# Designing a minibinder for an Hpt domain protein

The target is an Hpt domain protein from Pirellulaceae.

Target sequence: MTEEQRIRFAEALQRLAGDEDLLIAMGAMVLDDAPVVMAELQQQIEEAQLSQAASTAHKLKGLLSTFDVGGCLLTIQQIITAAKADDQAECAQSWSKCEREIRELLAEVRAVVDPVST

Starting binder: SIGEEYIKALKDLYALLYELIGEEDPEVGKKVEEIYEKYMKIVQEIVKDYEEAGKEGSEEAKEELLKKFREKIAQAFKDMTRAIVNAPN

The predicted pose of the binder on its target:
Amino acid sequence: MTEEQRIRFAEALQRLAGDEDLLIAMGAMVLDDAPVVMAELQQQIEEAQLSQAASTAHKLKGLLSTFDVGGCLLTIQQIITAAKADDQAECAQSWSKCEREIRELLAEVRAVVDPVST
Amino acid sequence: SIGEEYIKALKDLYALLYELIGEEDPEVGKKVEEIYEKYMKIVQEIVKDYEEAGKEGSEEAKEELLKKFREKIAQAFKDMTRAIVNAPN
């Protein structure tokens, strides 16, 4: 990992005994699972299945929690709150922002897991 | 010590996942807790083995046990997140 990557994921590393190989292994699992959960959430919001969307958003929070405790998780919580308020328009707006943030996070995680691939 | 750092790592992962998910779905929270308790027992046994390898001065045994720490904590994370992701709606 580069020094920039260590700074970006410093809190995650501290939780993992400073073990970069452990961080990489966990990152690989997140990269495998997150796109499937994101696709489910997007479909549920589009179809106004907001009770299911709240549940799927909680699953996404759990999956991403190791790598981002402040950014994406806050935006995911906004989706949960809007879904519980039965506000589909607010869910869709929050998801647009959230999706960009998660894709940026996953790109940073990909760079850690596989520094020679894009 | 390194063993205590890995015990803390597992505890912190559990606390993070429970705080985010388990308080909202008690059945999922209970399942995550059961997985945590299983892996904490395993990690505590690895700590004992690591300390014994240190007393024997075997750097090869210590390095092998560090790999075990990583494998078991990664497995614990995988099992806990899969319990969350696969929970019925």

Every structure here is predicted, and every effect on binding is computed from those structures rather than measured.

## Helix 3

Q: Binder V85, near the end of helix 3, makes a backbone hydrogen bond with target K59. What does the replacement V85L do?

A: The variant ranks higher than the starting design and becomes the baseline. Leucine gives up that bond but lies against target D33 and V37, while binder L20 gains contact with target G62 and binder R70 pairs with target D21. The longer reach may help.

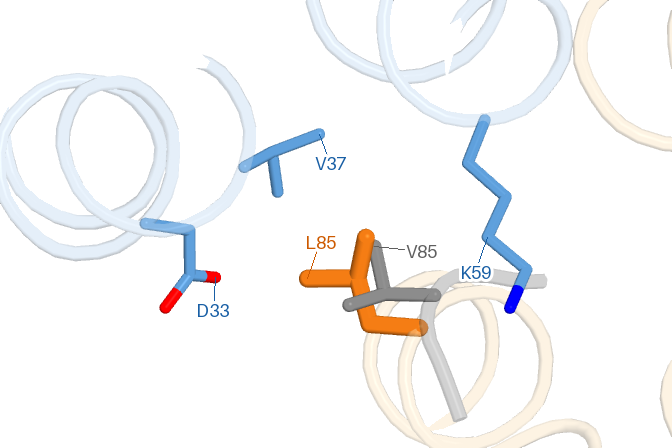
V85L beside target D33, V37 and K59, with the old side chain gray, the new one orange and target residues blue. Throughout, dashed lines are the polar contacts of just the one model drawn; some don't hold up in repeat predictions, and the text doesn't count them.

Q: Binder K78 rests against target M29. How does K78I fare?

A: It is predicted to bind worse, so lysine stays. Isoleucine also touches target M29, and the contacts do not explain the drop.

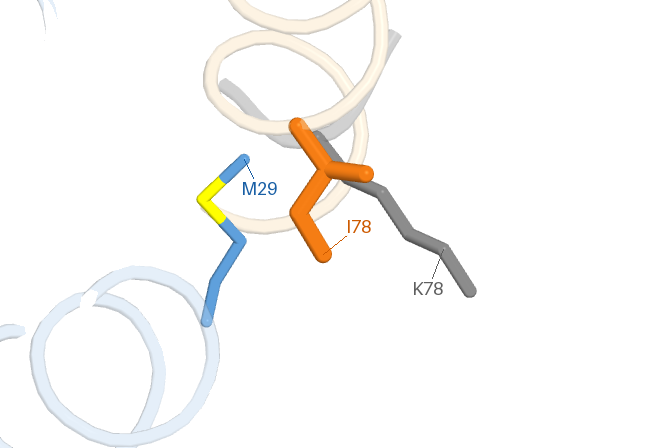
K78I beside target M29.

Q: Binder T81 only grazes target D33 and L63. What happens with T81E?

A: The ranking hardly moves, and the baseline is kept. Glutamate meets target L63 but brings its negative charge close to target D33, and binder E24 loses a hydrogen bond to target H58. Gains and losses may cancel.

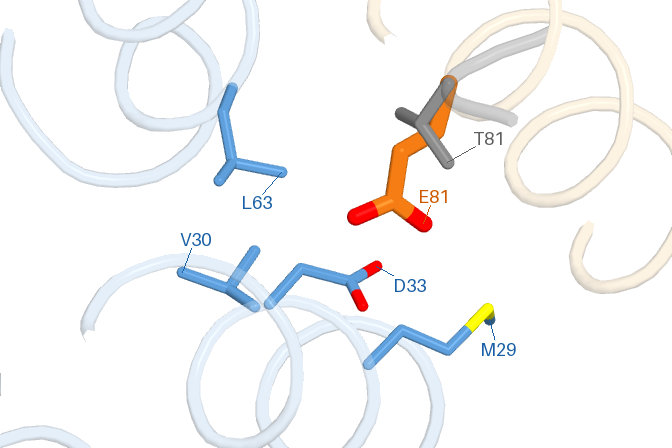
T81E with target M29, V30, D33 and L63.

Q: What if K78I is combined with L85V, replacing the lysine on target M29 and the leucine on target D33 and V37?

A: The pair is expected to enhance affinity, and both are carried forward. I78 stays on target M29, joined by binder T81 and R82, while V85 meets target L63. Target L16 trades binder A9 and L13 for F77. This baseline differs from the start only by K78I, so isoleucine appears useful alongside V85 though not L85, perhaps because the two positions jointly set how the helix sits.

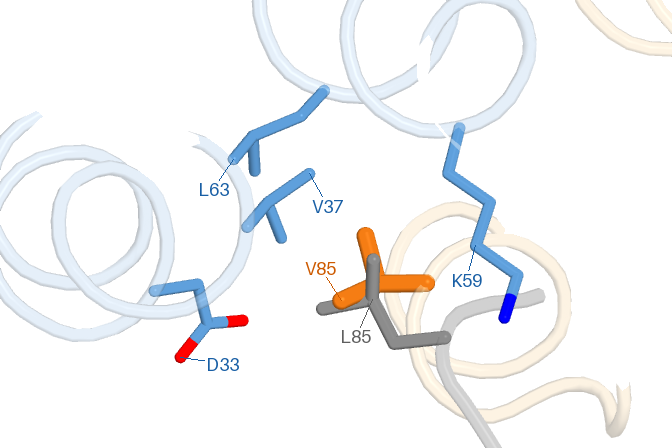
L85V with target D33, V37, K59 and L63.

## Helix 1, its adjoining loop and helix 3

Q: Binder Y6 in helix 1 touches target A17 and hydrogen-bonds to D19. Binder E24, in a loop, hydrogen-bonds to target H58 and forms a salt bridge with K84. What follows from Y6M with E24N?

A: The variant ranks far lower and is dropped. M6 touches target D19 without a hydrogen bond, and the shorter, neutral N24 scarcely reaches target H58 or K84. Losing polar contacts at both sites is the likely cost, though their shares are unknown.

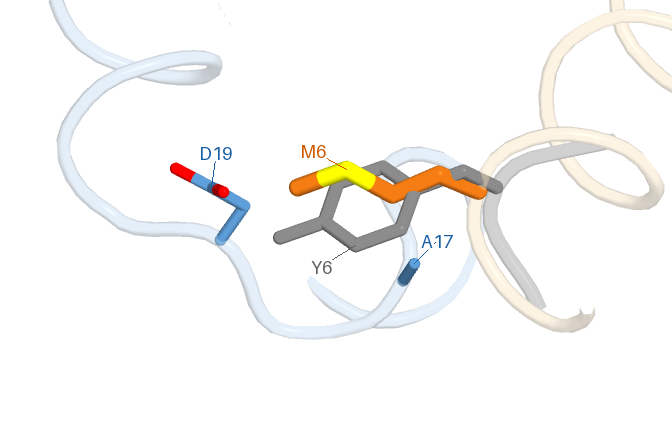
Y6M beside target A17 and D19.

Q: Binder E5, also in helix 1, only brushes target A17. What is the effect of E5M?

A: Predicted binding is about the same, and the baseline stands. Methionine makes equally little contact with target A17, so its hydrophobic surface probably goes unused.

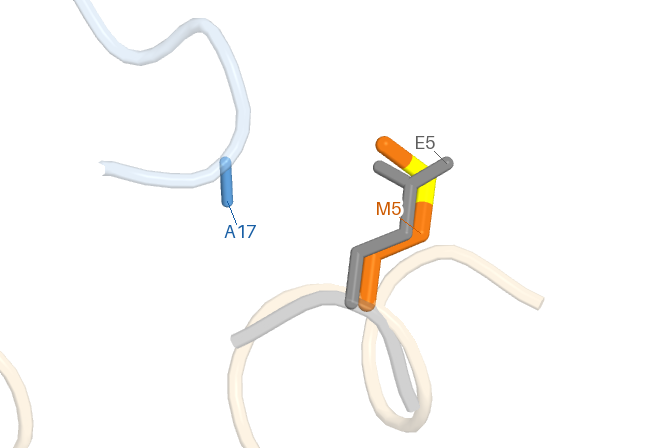
E5M near target A17.

Q: How about E5L with V85W, where binder E5 skims target A17 and V85 sits on target L63?

A: This variant is predicted to bind much worse and is set aside. L5 remains marginal, while W85 contacts target V37, E40, T56 and K59. The binder shifts, and its T81 and R82 leave target M29. The bulky ring may displace helix 3, although the replacements are not tested separately.

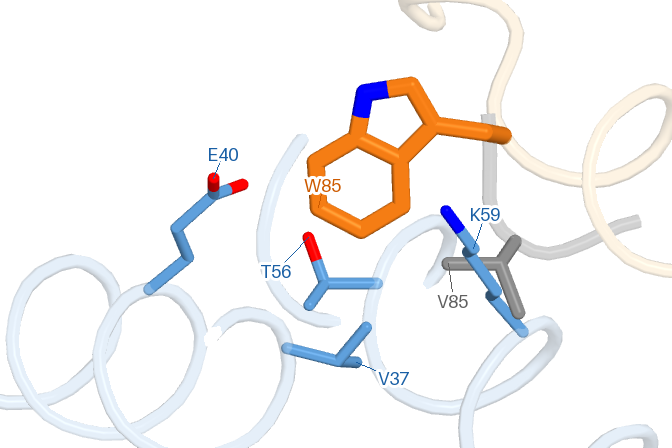
V85W with target V37, E40, T56 and K59, the old binder overlaid on the new pose.

Q: Binder I78 contacts target M29, and binder V85 contacts target L63. What do I78K and V85I do together?

A: They rank lower, and neither is kept. K78 still meets target M29, and I85 adds target D33, V37 and a backbone hydrogen bond to K59. Binder T81 and R82 again lose target M29, however, which suggests that extra contact at one position can come at the expense of its neighbours. Either replacement could be responsible.

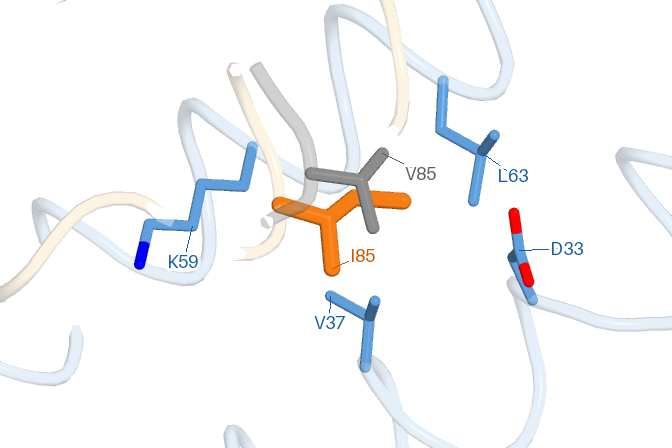
V85I among target D33, V37, K59 and L63.

Q: What does I78P do at the same binder isoleucine on target M29?

A: It is expected to reduce affinity sharply, so I78 remains. Proline hardly reaches target M26 or M29, and binder R70 and N89 lose their links to target D21 and S55, respectively. Lacking a backbone amide hydrogen, proline probably distorts helix 3.

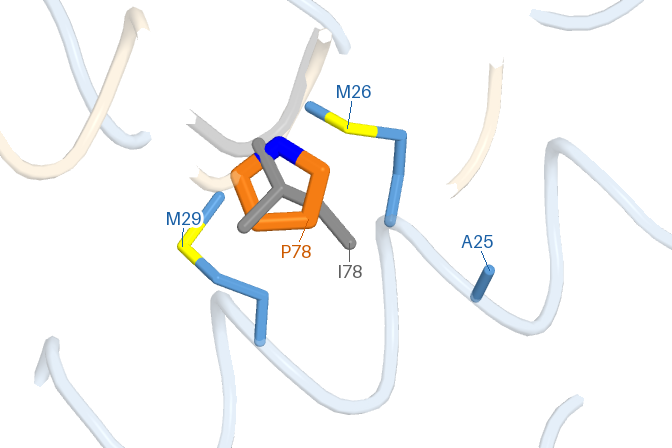
I78P with target A25, M26 and M29.

Q: Binder L17 in helix 1 lightly touches target G62 and S65, while binder F77 in helix 3 lies against target L16 and M26. What comes of L17V with F77N?

A: The variant ranks far lower and is discarded. The prediction cannot place the binder reliably, so no new contacts can be assigned. Putting a small polar side chain against hydrophobic target residues is a plausible cause, but valine, a poorer helix former than leucine, may contribute.

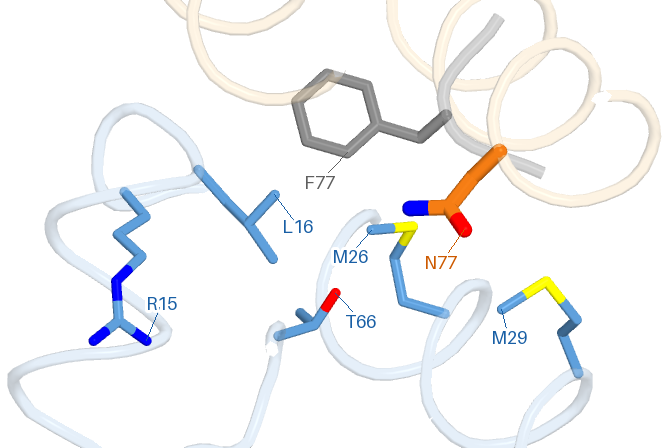
F77N with target R15, L16, M26, M29 and T66.

## A loop outside the contact surface

Q: Binder G57 lies in a loop and has no consistent contact with the target. How does G57A compare?

A: It is predicted to bind better and becomes the baseline. Alanine makes no lasting target contact either, but elsewhere binder Y6 gains target L22, binder A9 gains target L16, and binder L16 gains target R15. Other contacts disappear, including binder F77 with target M26. Alanine may restrict the loop and adjust the helices, though the contacts give no direct explanation.

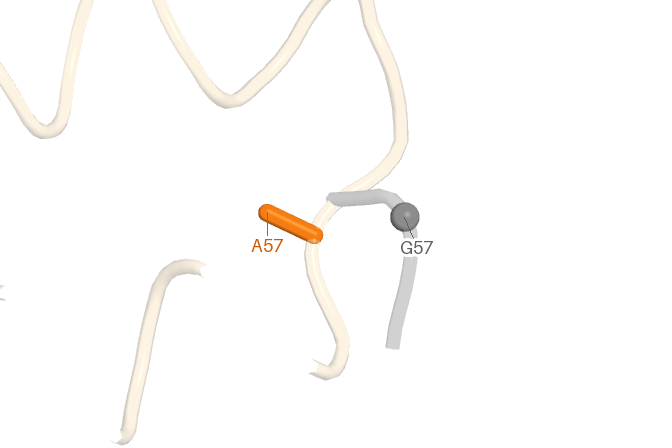
G57A with the old binder overlaid on the new pose and no target residue near enough to draw.

## The contact faces of helices 1 and 3

Q: Binder A9 touches target L16, and binder R70 forms salt bridges with target D19 and D21. What is the result of A9Y with R70K?

A: A large reduction in affinity is expected, so the baseline holds. Y9 contacts target L16 and A17, K70 finds no regular partner, and binder L20 loses its backbone hydrogen bond to target K61. Crowding by tyrosine or the missing salt bridges could account for it.

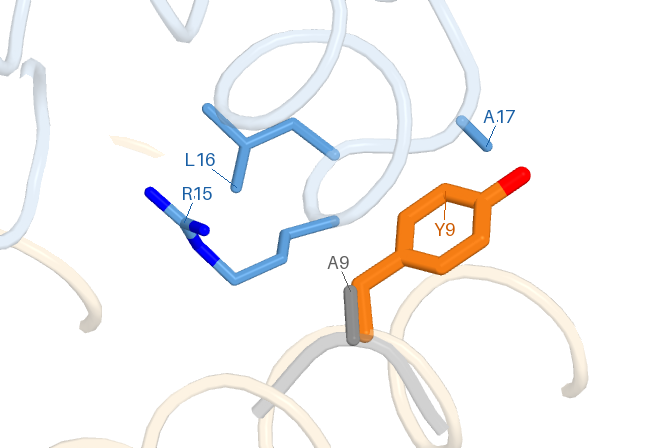
A9Y beside target R15, L16 and A17.

Q: What about R70A alone, replacing the arginine that pairs with target D19 and D21?

A: It ranks about level with the baseline and is not adopted. Alanine has no stable target contact, so those salt bridges seem dispensable. That points toward A9Y as the trouble in the previous variant, without proving it.

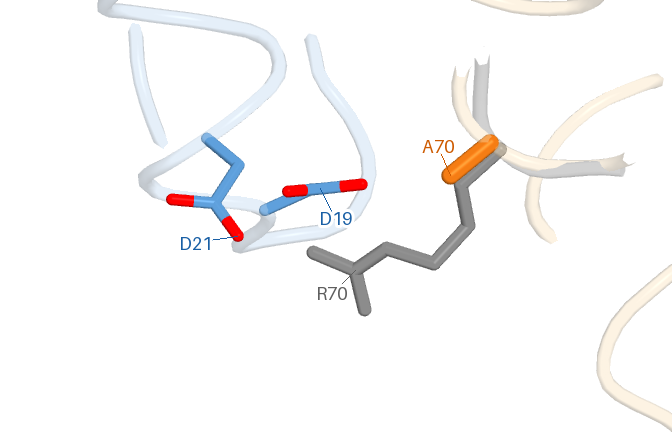
R70A near target D19 and D21.

Q: Binder I78 now touches target A25 and M29. What does I78K do on this baseline?

A: Predicted binding is essentially unchanged, and isoleucine stays. Lysine keeps the contact with target M29, probably through the hydrocarbon part of its side chain. Any advantage of isoleucine here appears to depend on the rest of the binder.

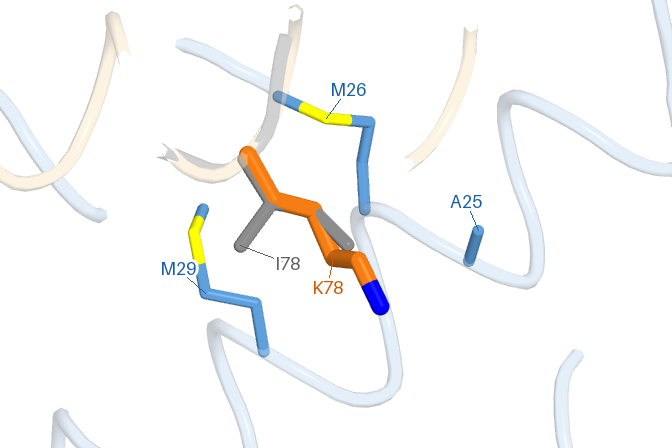
I78K with target A25, M26 and M29.

Q: Binder L20 in helix 1 lies against target K61 and makes a backbone hydrogen bond with it. How does L20E fare?

A: It ranks much the same, leaving the baseline in place. Glutamate forms a salt bridge with target K61, touches S65 and makes a backbone hydrogen bond to H58, while binder L16 loses target V69. That loss, or the cost of taking a charge out of water, may offset the new pairing.

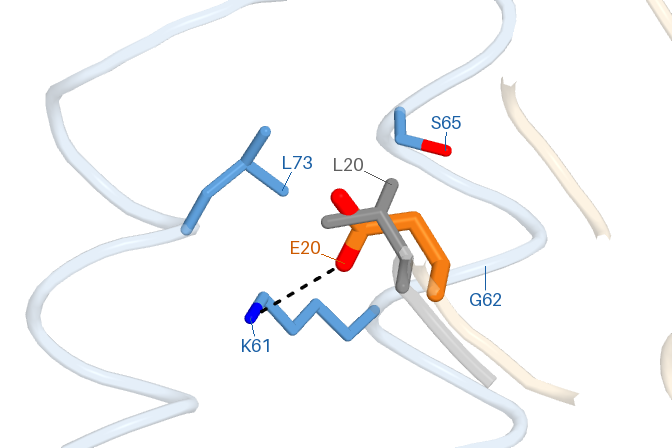
L20E with target K61, G62, S65 and L73.

Q: Binder A9 meets target L16, and binder F77 meets target L16 and L22. What happens when A9Y is paired with F77L?

A: The variant is predicted to bind far worse and is not kept. Y9 touches target L16 and A17, L77 retains only target L22, and binder Y6 loses its packing against target A17 and D19. Both variants containing Y9 fall steeply, which suggests crowding, but the smaller side chain at 77 may also matter.

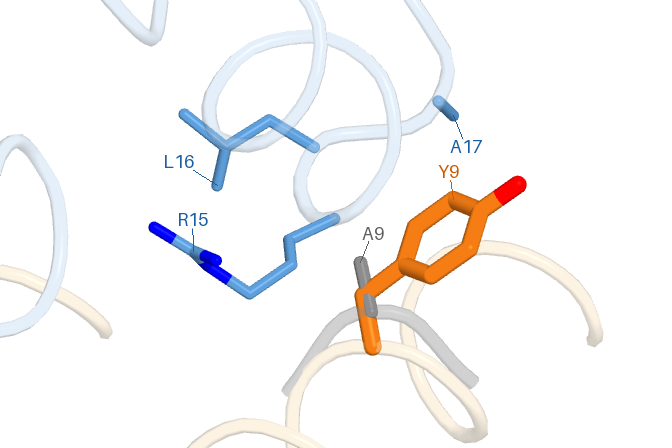
A9Y with target R15, L16 and A17.

Q: Binder N86 in helix 3 hydrogen-bonds to target K59. What does N86G change?

A: Expected affinity barely differs, and N86 is retained. Glycine has no persistent target contact, so this bond near the helix end probably contributes little.

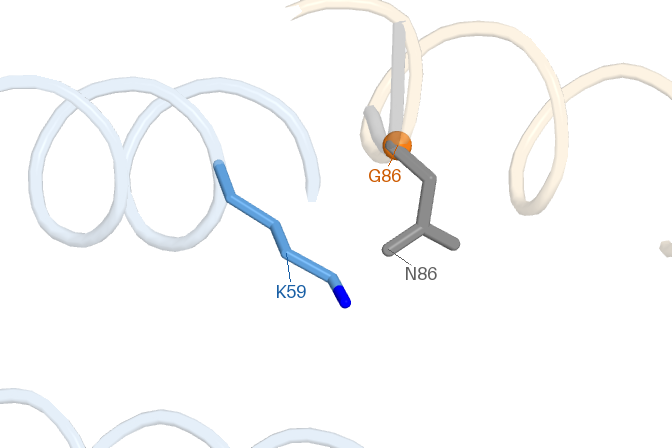
N86G beside target K59.

## The whole interface

The best design carries G57A and K78I. It ranks far higher than the start, and its interface is predicted with confidence.

Final binder: SIGEEYIKALKDLYALLYELIGEEDPEVGKKVEEIYEKYMKIVQEIVKDYEEAGKEASEEAKEELLKKFREKIAQAFIDMTRAIVNAPN

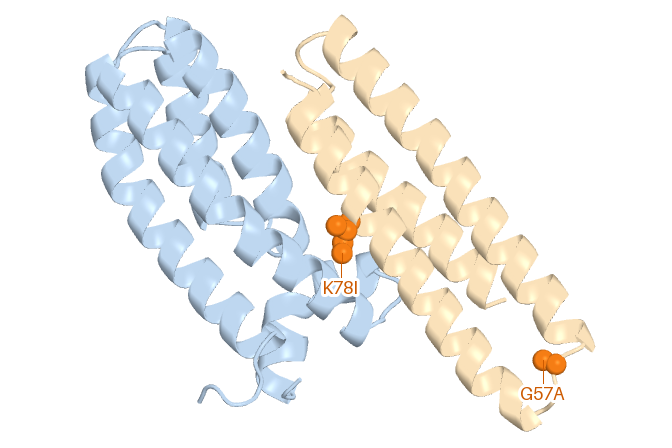
The final complex, with the target pale blue, the binder pale orange and side chains that differ from the start as orange spheres.

The predictions favor a largely hydrophobic face on binder helix 3: F77 against target L16 and L22, I78 and T81 around target M29, and a compact V85 against target K59, G62 and L63. Positions 78 and 85 are best chosen together, since lysine can serve at 78 and leucine at 85 ranks well with lysine but less well with isoleucine. On helix 1, they favor a small A9 against target L16, with binder L16, L17, L20 and I21 covering target R15, K61, G62, S65 and V69. Away from the target, alanine is preferred to glycine at binder position 57.

Among polar contacts, binder Y6 with target D19 and binder E24 with target H58 and K84 look worth keeping, although they are only changed together. Binder R82 pairs with target D33 but is untested, while positions 5, 20, 70, 81 and 86 each tolerate a single replacement. The predictions disfavor proline at 78 and, on the less certain evidence of paired replacements, large aromatic rings at 9 or 85 and loss of the ring at 77.